A histidine on a loop of the target, an HMA domain-containing protein from Flavobacteriaceae, sits against an arginine, a tyrosine and a tryptophan of the starting nanobody. Nearby, a target strand bearing two glutamates meets CDR2 and CDR3. All structures and binding changes here are computed, not measured.

Target: MKKIILALVVACSTLTIQAQELKKDEVQVTQQKPNKNKKVEFEVNGNCDMCKKRIEKAAYSVKGVKSAIWNADHQDIHLIIDESKCSVLDVQKAIAKVGHDTAGVKATDEQYGAIHGCCQYRTQETH

Starting nanobody: QVQLVESGGALVQPGGSLRLSCAASGFTLSGAANRWYRQAPGKEREWVAGIPAILDRTKYEDSVKGRFTISRDDARNTVYLQMNSLKPEDTAVYYCAAVDYSSYLLLESEEYWGQGTQVTVSS

Numbering runs sequentially along each chain, not by an antibody scheme. Edits are always in the binder, and the parent is the best design so far.

## Variant 1: L107G, S109P

In CDR3, L107 rests on target K38, V40 and V88, and S109 on target E41. The variant is predicted to perform far better than the start.

G107 makes a backbone-to-backbone hydrogen bond with target E41, P109 keeps its predecessor's contact, and binder E108 gains a salt bridge to target K38. Glycine may let the loop approach the strand while proline stiffens it, though neither edit is isolated. Both carry forward.

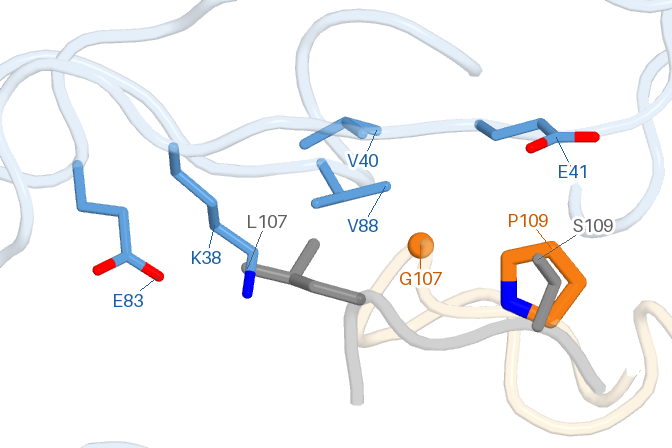
L107G and S109P near target K38, V40 and E41, with old side chains gray, new ones orange and target residues blue. Dashes in these pictures mark polar contacts in a single prediction; the text follows the consensus of the predictions, so the two can differ.

## Variant 2: L55F, Y101I, E108R

L55 in CDR2 touches target N45 and Y121. In CDR3, Y101 lies across target E41, F42 and E43, hydrogen-bonding to the first, and E108 pairs with target K38. If these edits go ahead, the parent is expected to remain the better binder.

The pose shifts, F55 reaches target E43 and T102, and R108 pairs with target E41, but I101 holds no lasting contact. Losing the tyrosine may outweigh the gains.

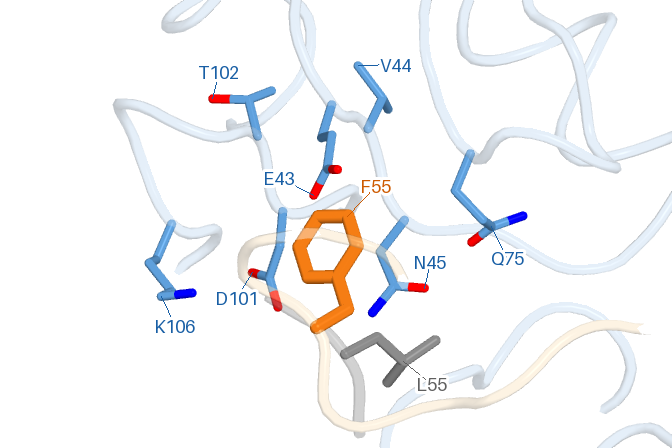
L55F near target E43, N45 and T102.

## Variant 3: Y101E, Y104F, L106I

Y101 covers the glutamate-bearing strand, Y104 touches target Q92, A103 and G104, and the L106 backbone bonds to target K38. These edits are predicted to reduce affinity sharply.

No reliable pose emerges. A carboxylate replacing a ring beside two target glutamates is a plausible cause, although the other edits may contribute.

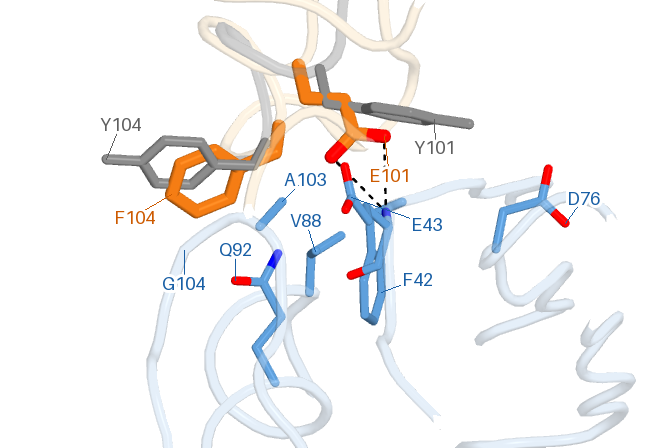
Y101E and Y104F near target E43, Q92 and A103.

## Variant 4: K59S, Y101N

K59 in CDR2 leans on target Q75, and Y101 on target E41 to E43. The modelled interface binds far worse.

S59 bonds to the backbone of target D73, while N101 only grazes target E43 and A103. Asparagine is neutral, so lost ring packing may matter even without charge repulsion.

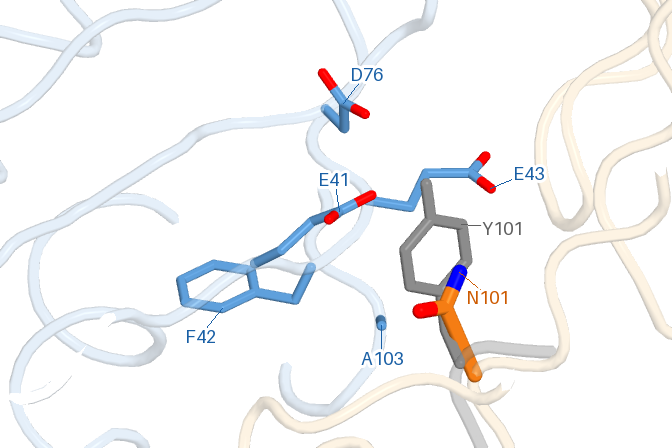
Y101N near target E41, F42 and E43.

## Variant 5: A53G

A53 in CDR2 bonds to target E43 through its backbone. With glycine installed, the binder is predicted to be about equivalent.

The pose shifts but that bond survives, suggesting that the methyl group adds little. The parent keeps alanine.

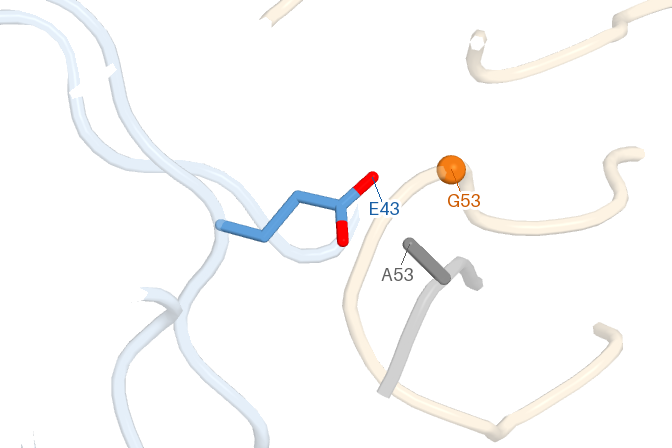
A53G beside target E43.

## Variant 6: Y101G, P109D

Both old residues touch target E41, and Y101 extends over target F42 and E43. This variant is computed to perform far worse than the parent.

There is no dependable pose to inspect. Glycine removes the ring and aspartate puts negative charge near target E41, so either could be responsible.

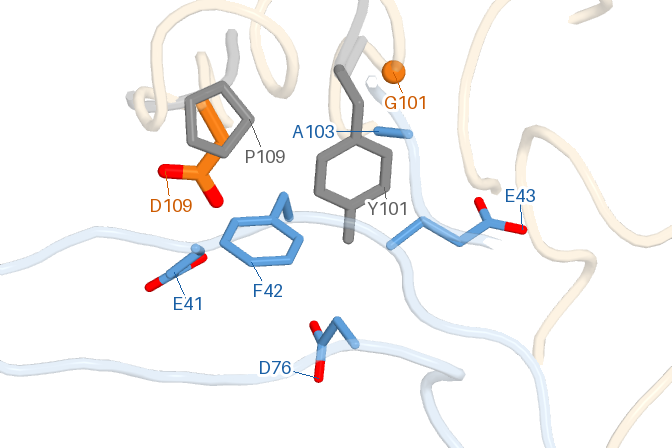
Y101G and P109D near target E41, F42 and E43.

## Variant 7: Y101D

Here only the tyrosine lying over target E41 to E43 changes. If it becomes aspartate, the parent is expected to be the better binder by far.

This edit alone leaves the complex without a credible pose. A short acid probably cannot cover the strand and is repelled by its glutamates.

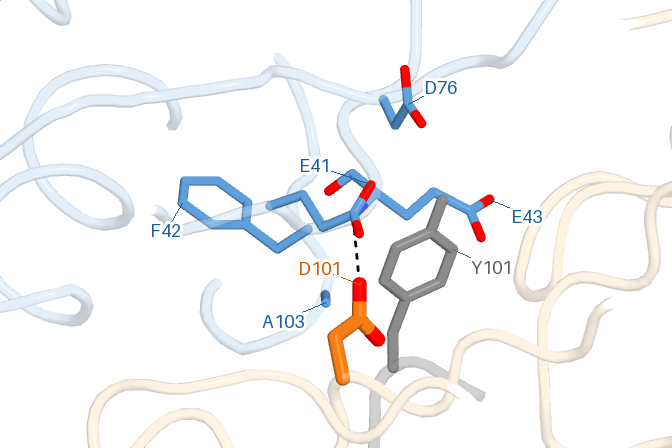
Y101D near target E41, E43 and D76.

## Variant 8: D56H, L105N, G107H

D56 in CDR2 has no stable contact, L105 in CDR3 brushes target V88, and G107 bonds to the backbone of target E41. Together, the edits are predicted to reduce affinity.

H56 and N105 make no lasting contact. H107 keeps the backbone bond and meets target K38 and V40, while binder Y101 loses its bond to target E41. Bulk at 107 may disturb the loop, but the contacts give no clear cause.

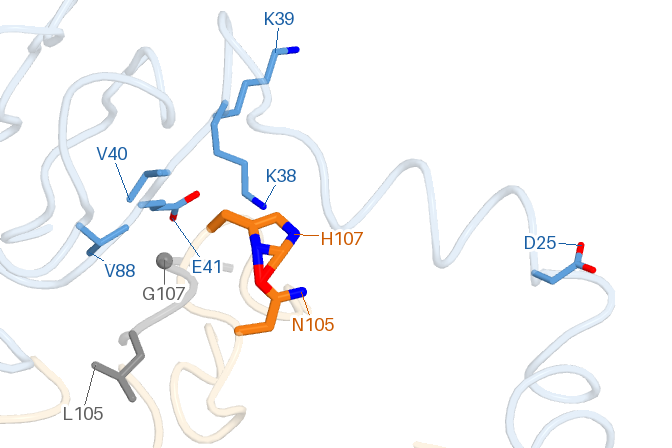
G107H and L105N near target K38, V40 and V88.

## Variant 9: L55G, K59S, G107S

L55 touches target N45 and Y121, K59 target Q75, and G107 target E41. For this variant, the computed interface binds far worse.

G55 loses contact, S59 moves to target T126, and S107 retains the backbone bond while touching target K38 and V40. CDR3 also loses its bonds to target K38 and Q92, so even a small side chain at 107 may unsettle it. The CDR2 edits could matter just as much.

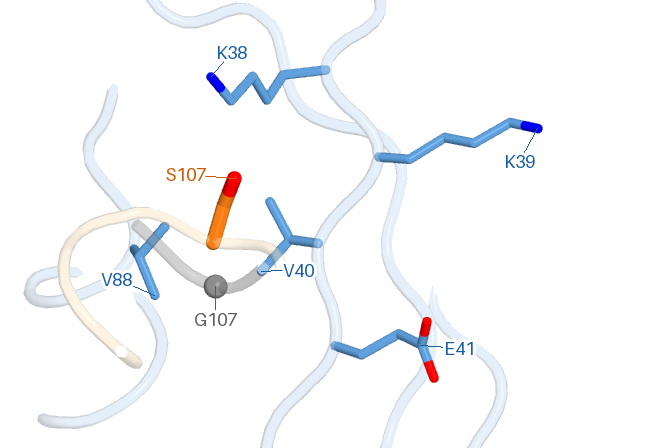
G107S near target K38, V40 and E41.

## Variant 10: I54D, L55F, K59H

In CDR2, I54 sits among target E43, N45, T102 and K106, with L55 on target N45 and Y121 and K59 on target Q75. With these edits installed, the binder is predicted to be far inferior.

Its placement is too uncertain to read contacts from. Repulsion between D54 and target E43 is one possible reason.

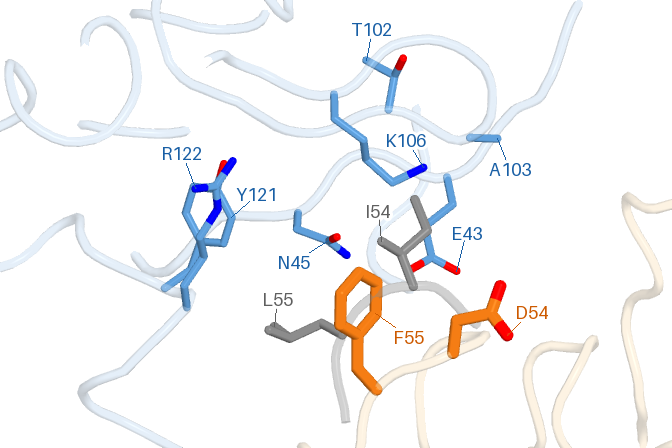
I54D and L55F, laid onto the parent's pose, near target E43, N45 and Y121.

## Variant 11: R35S

R35 in CDR1 lies against the target histidine, H74, bonds to its backbone and forms a salt bridge with target D76. The variant is predicted to perform far worse than the parent.

No convincing pose remains. Serine is short and uncharged, so it presumably cannot replace those interactions.

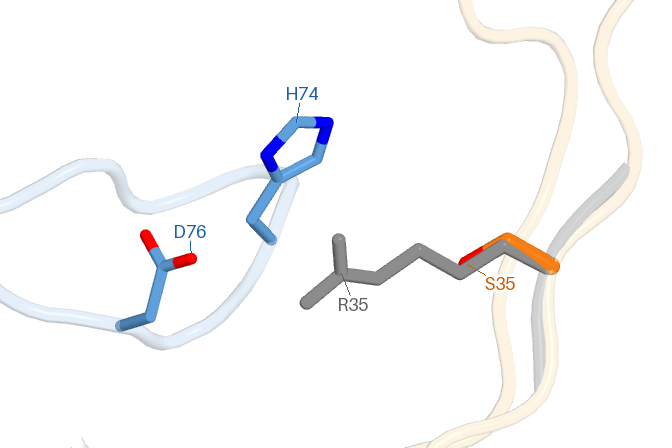
R35S, laid onto the parent's pose, near target H74 and D76.

## Variant 12: P52T

P52 in CDR2 rests on target Q75. If this edit goes ahead, the parent is expected to be outperformed.

T52 keeps that contact, while binder R57 gains hydrogen bonds to target N45 and Q75 and binder Y101 lets go of target E41. Removing proline's backbone constraint may let CDR2 settle more favorably. P52T carries forward.

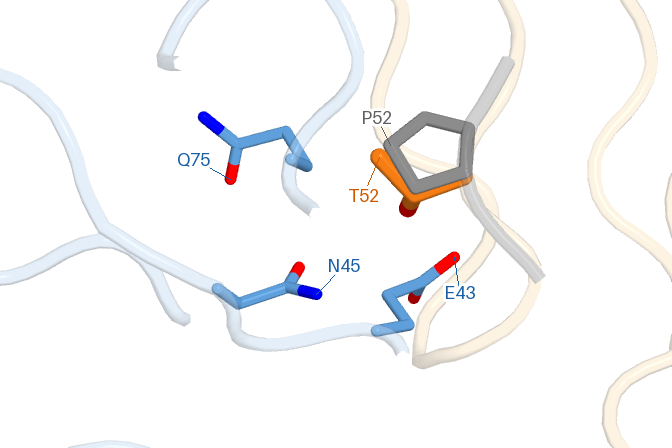
P52T near target E43, N45 and Q75.

## Variant 13: A33S, I54N, L55N

A33 in CDR1 grazes target E43, I54 sits among target residues including E43, N45 and T102, and L55 now touches target R122. Compared with the parent, these edits are predicted to enhance affinity.

N54 keeps its backbone bond to target E43 and adds hydrogen bonds to target E43, N45 and the T102 backbone. S33 and N55 make only glancing contact. A neutral amide appears to suit the polar surroundings of position 54, though that edit is not tested alone. All three carry forward.

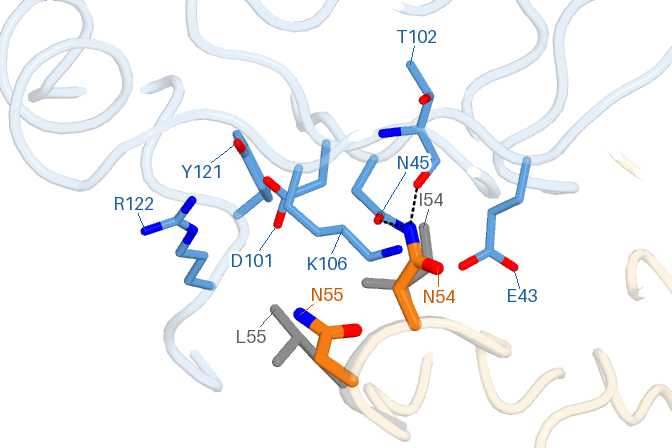
I54N and L55N near target E43, N45, T102 and R122.

## Variant 14: Y101V

Y101 now lies on target F42, E43 and A103. With valine there, the modelled interface binds far worse.

V101 makes no stable contact, and CDR3 also loses its hold on target L89 and Q92. Hydrophobicity alone seems insufficient without the ring's reach and flat surface.

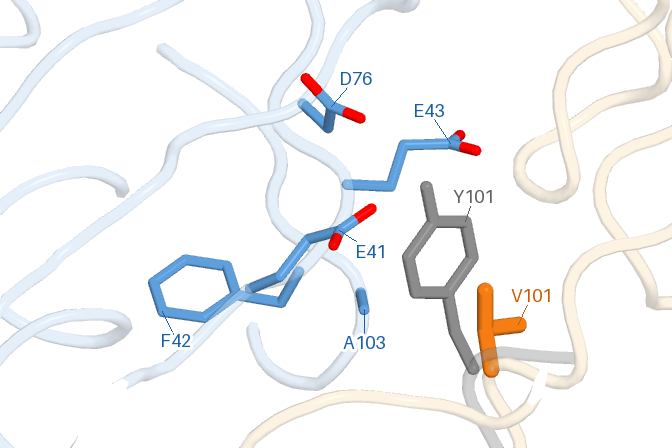
Y101V near target F42, E43 and A103.

## Variant 15: N55G, K59S, E108I

N55 brushes target Y121 and R122, K59 leans on target Q75, and E108 pairs with target K38. With these edits installed, the binder is expected to be inferior.

G55 loses contact, S59 meets target T126, and I108 lies along target K39 to E41. That packing may not repay the lost salt bridge, though the three effects cannot be separated.

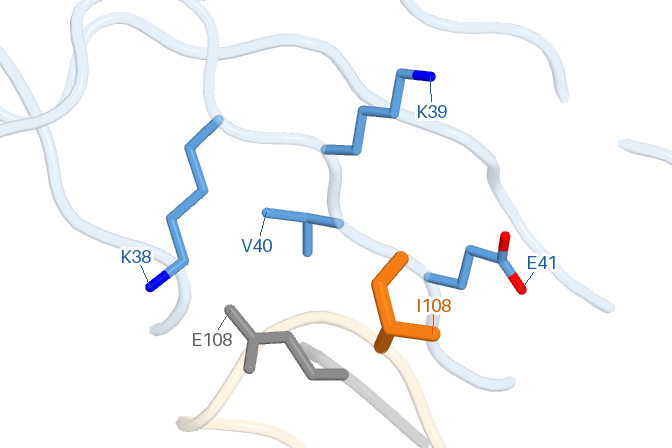
E108I near target K38, K39, V40 and E41.

## Variant 16: R35H, A53H

R35 holds target H74 and D76, and the A53 backbone bonds to target E43. The variant is predicted to perform far worse than the parent.

No pose is trustworthy. Histidine, shorter than arginine and mostly neutral, probably cannot sustain the salt bridge, and a ring at 53 may add crowding.

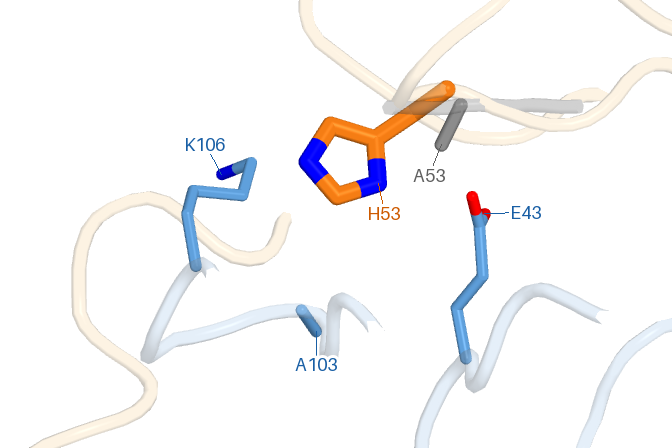
A53H near target E43, A103 and K106.

## What the predictions favor

The best design is variant 13, which carries A33S, P52T, I54N, L55N, G107 in place of leucine and P109 in place of serine. It has a confidently modelled interface and is predicted to bind far better than the start.

Final nanobody: QVQLVESGGALVQPGGSLRLSCAASGFTLSGASNRWYRQAPGKEREWVAGITANNDRTKYEDSVKGRFTISRDDARNTVYLQMNSLKPEDTAVYYCAAVDYSSYLLGEPEEYWGQGTQVTVSS

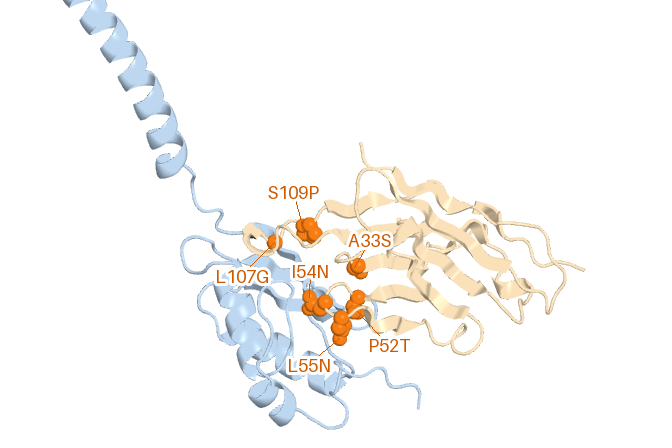
The final complex, with the target pale blue, the binder pale orange and side chains that differ from the start as orange spheres.

The clearest preferences, each backed by a single edit, are a long, positive arginine at binder position 35 for target H74 and D76, and a tyrosine at 101 over target F42 and E43. Framework residues Y37 and W47 also meet the histidine, but are never varied.

In CDR2, the predictions favor threonine over proline at 52, a small residue at 53 and probably a neutral hydrogen-bonding side chain at 54. In CDR3, they favor G107, E108 and P109, which pair backbones with target E41 and charges with target K38, though this evidence comes from combined edits.

The predictions argue against shortening binder R35 or removing the ring at 101. They also suggest avoiding acids at 54, 101 and 109, where the binder faces the target's glutamates.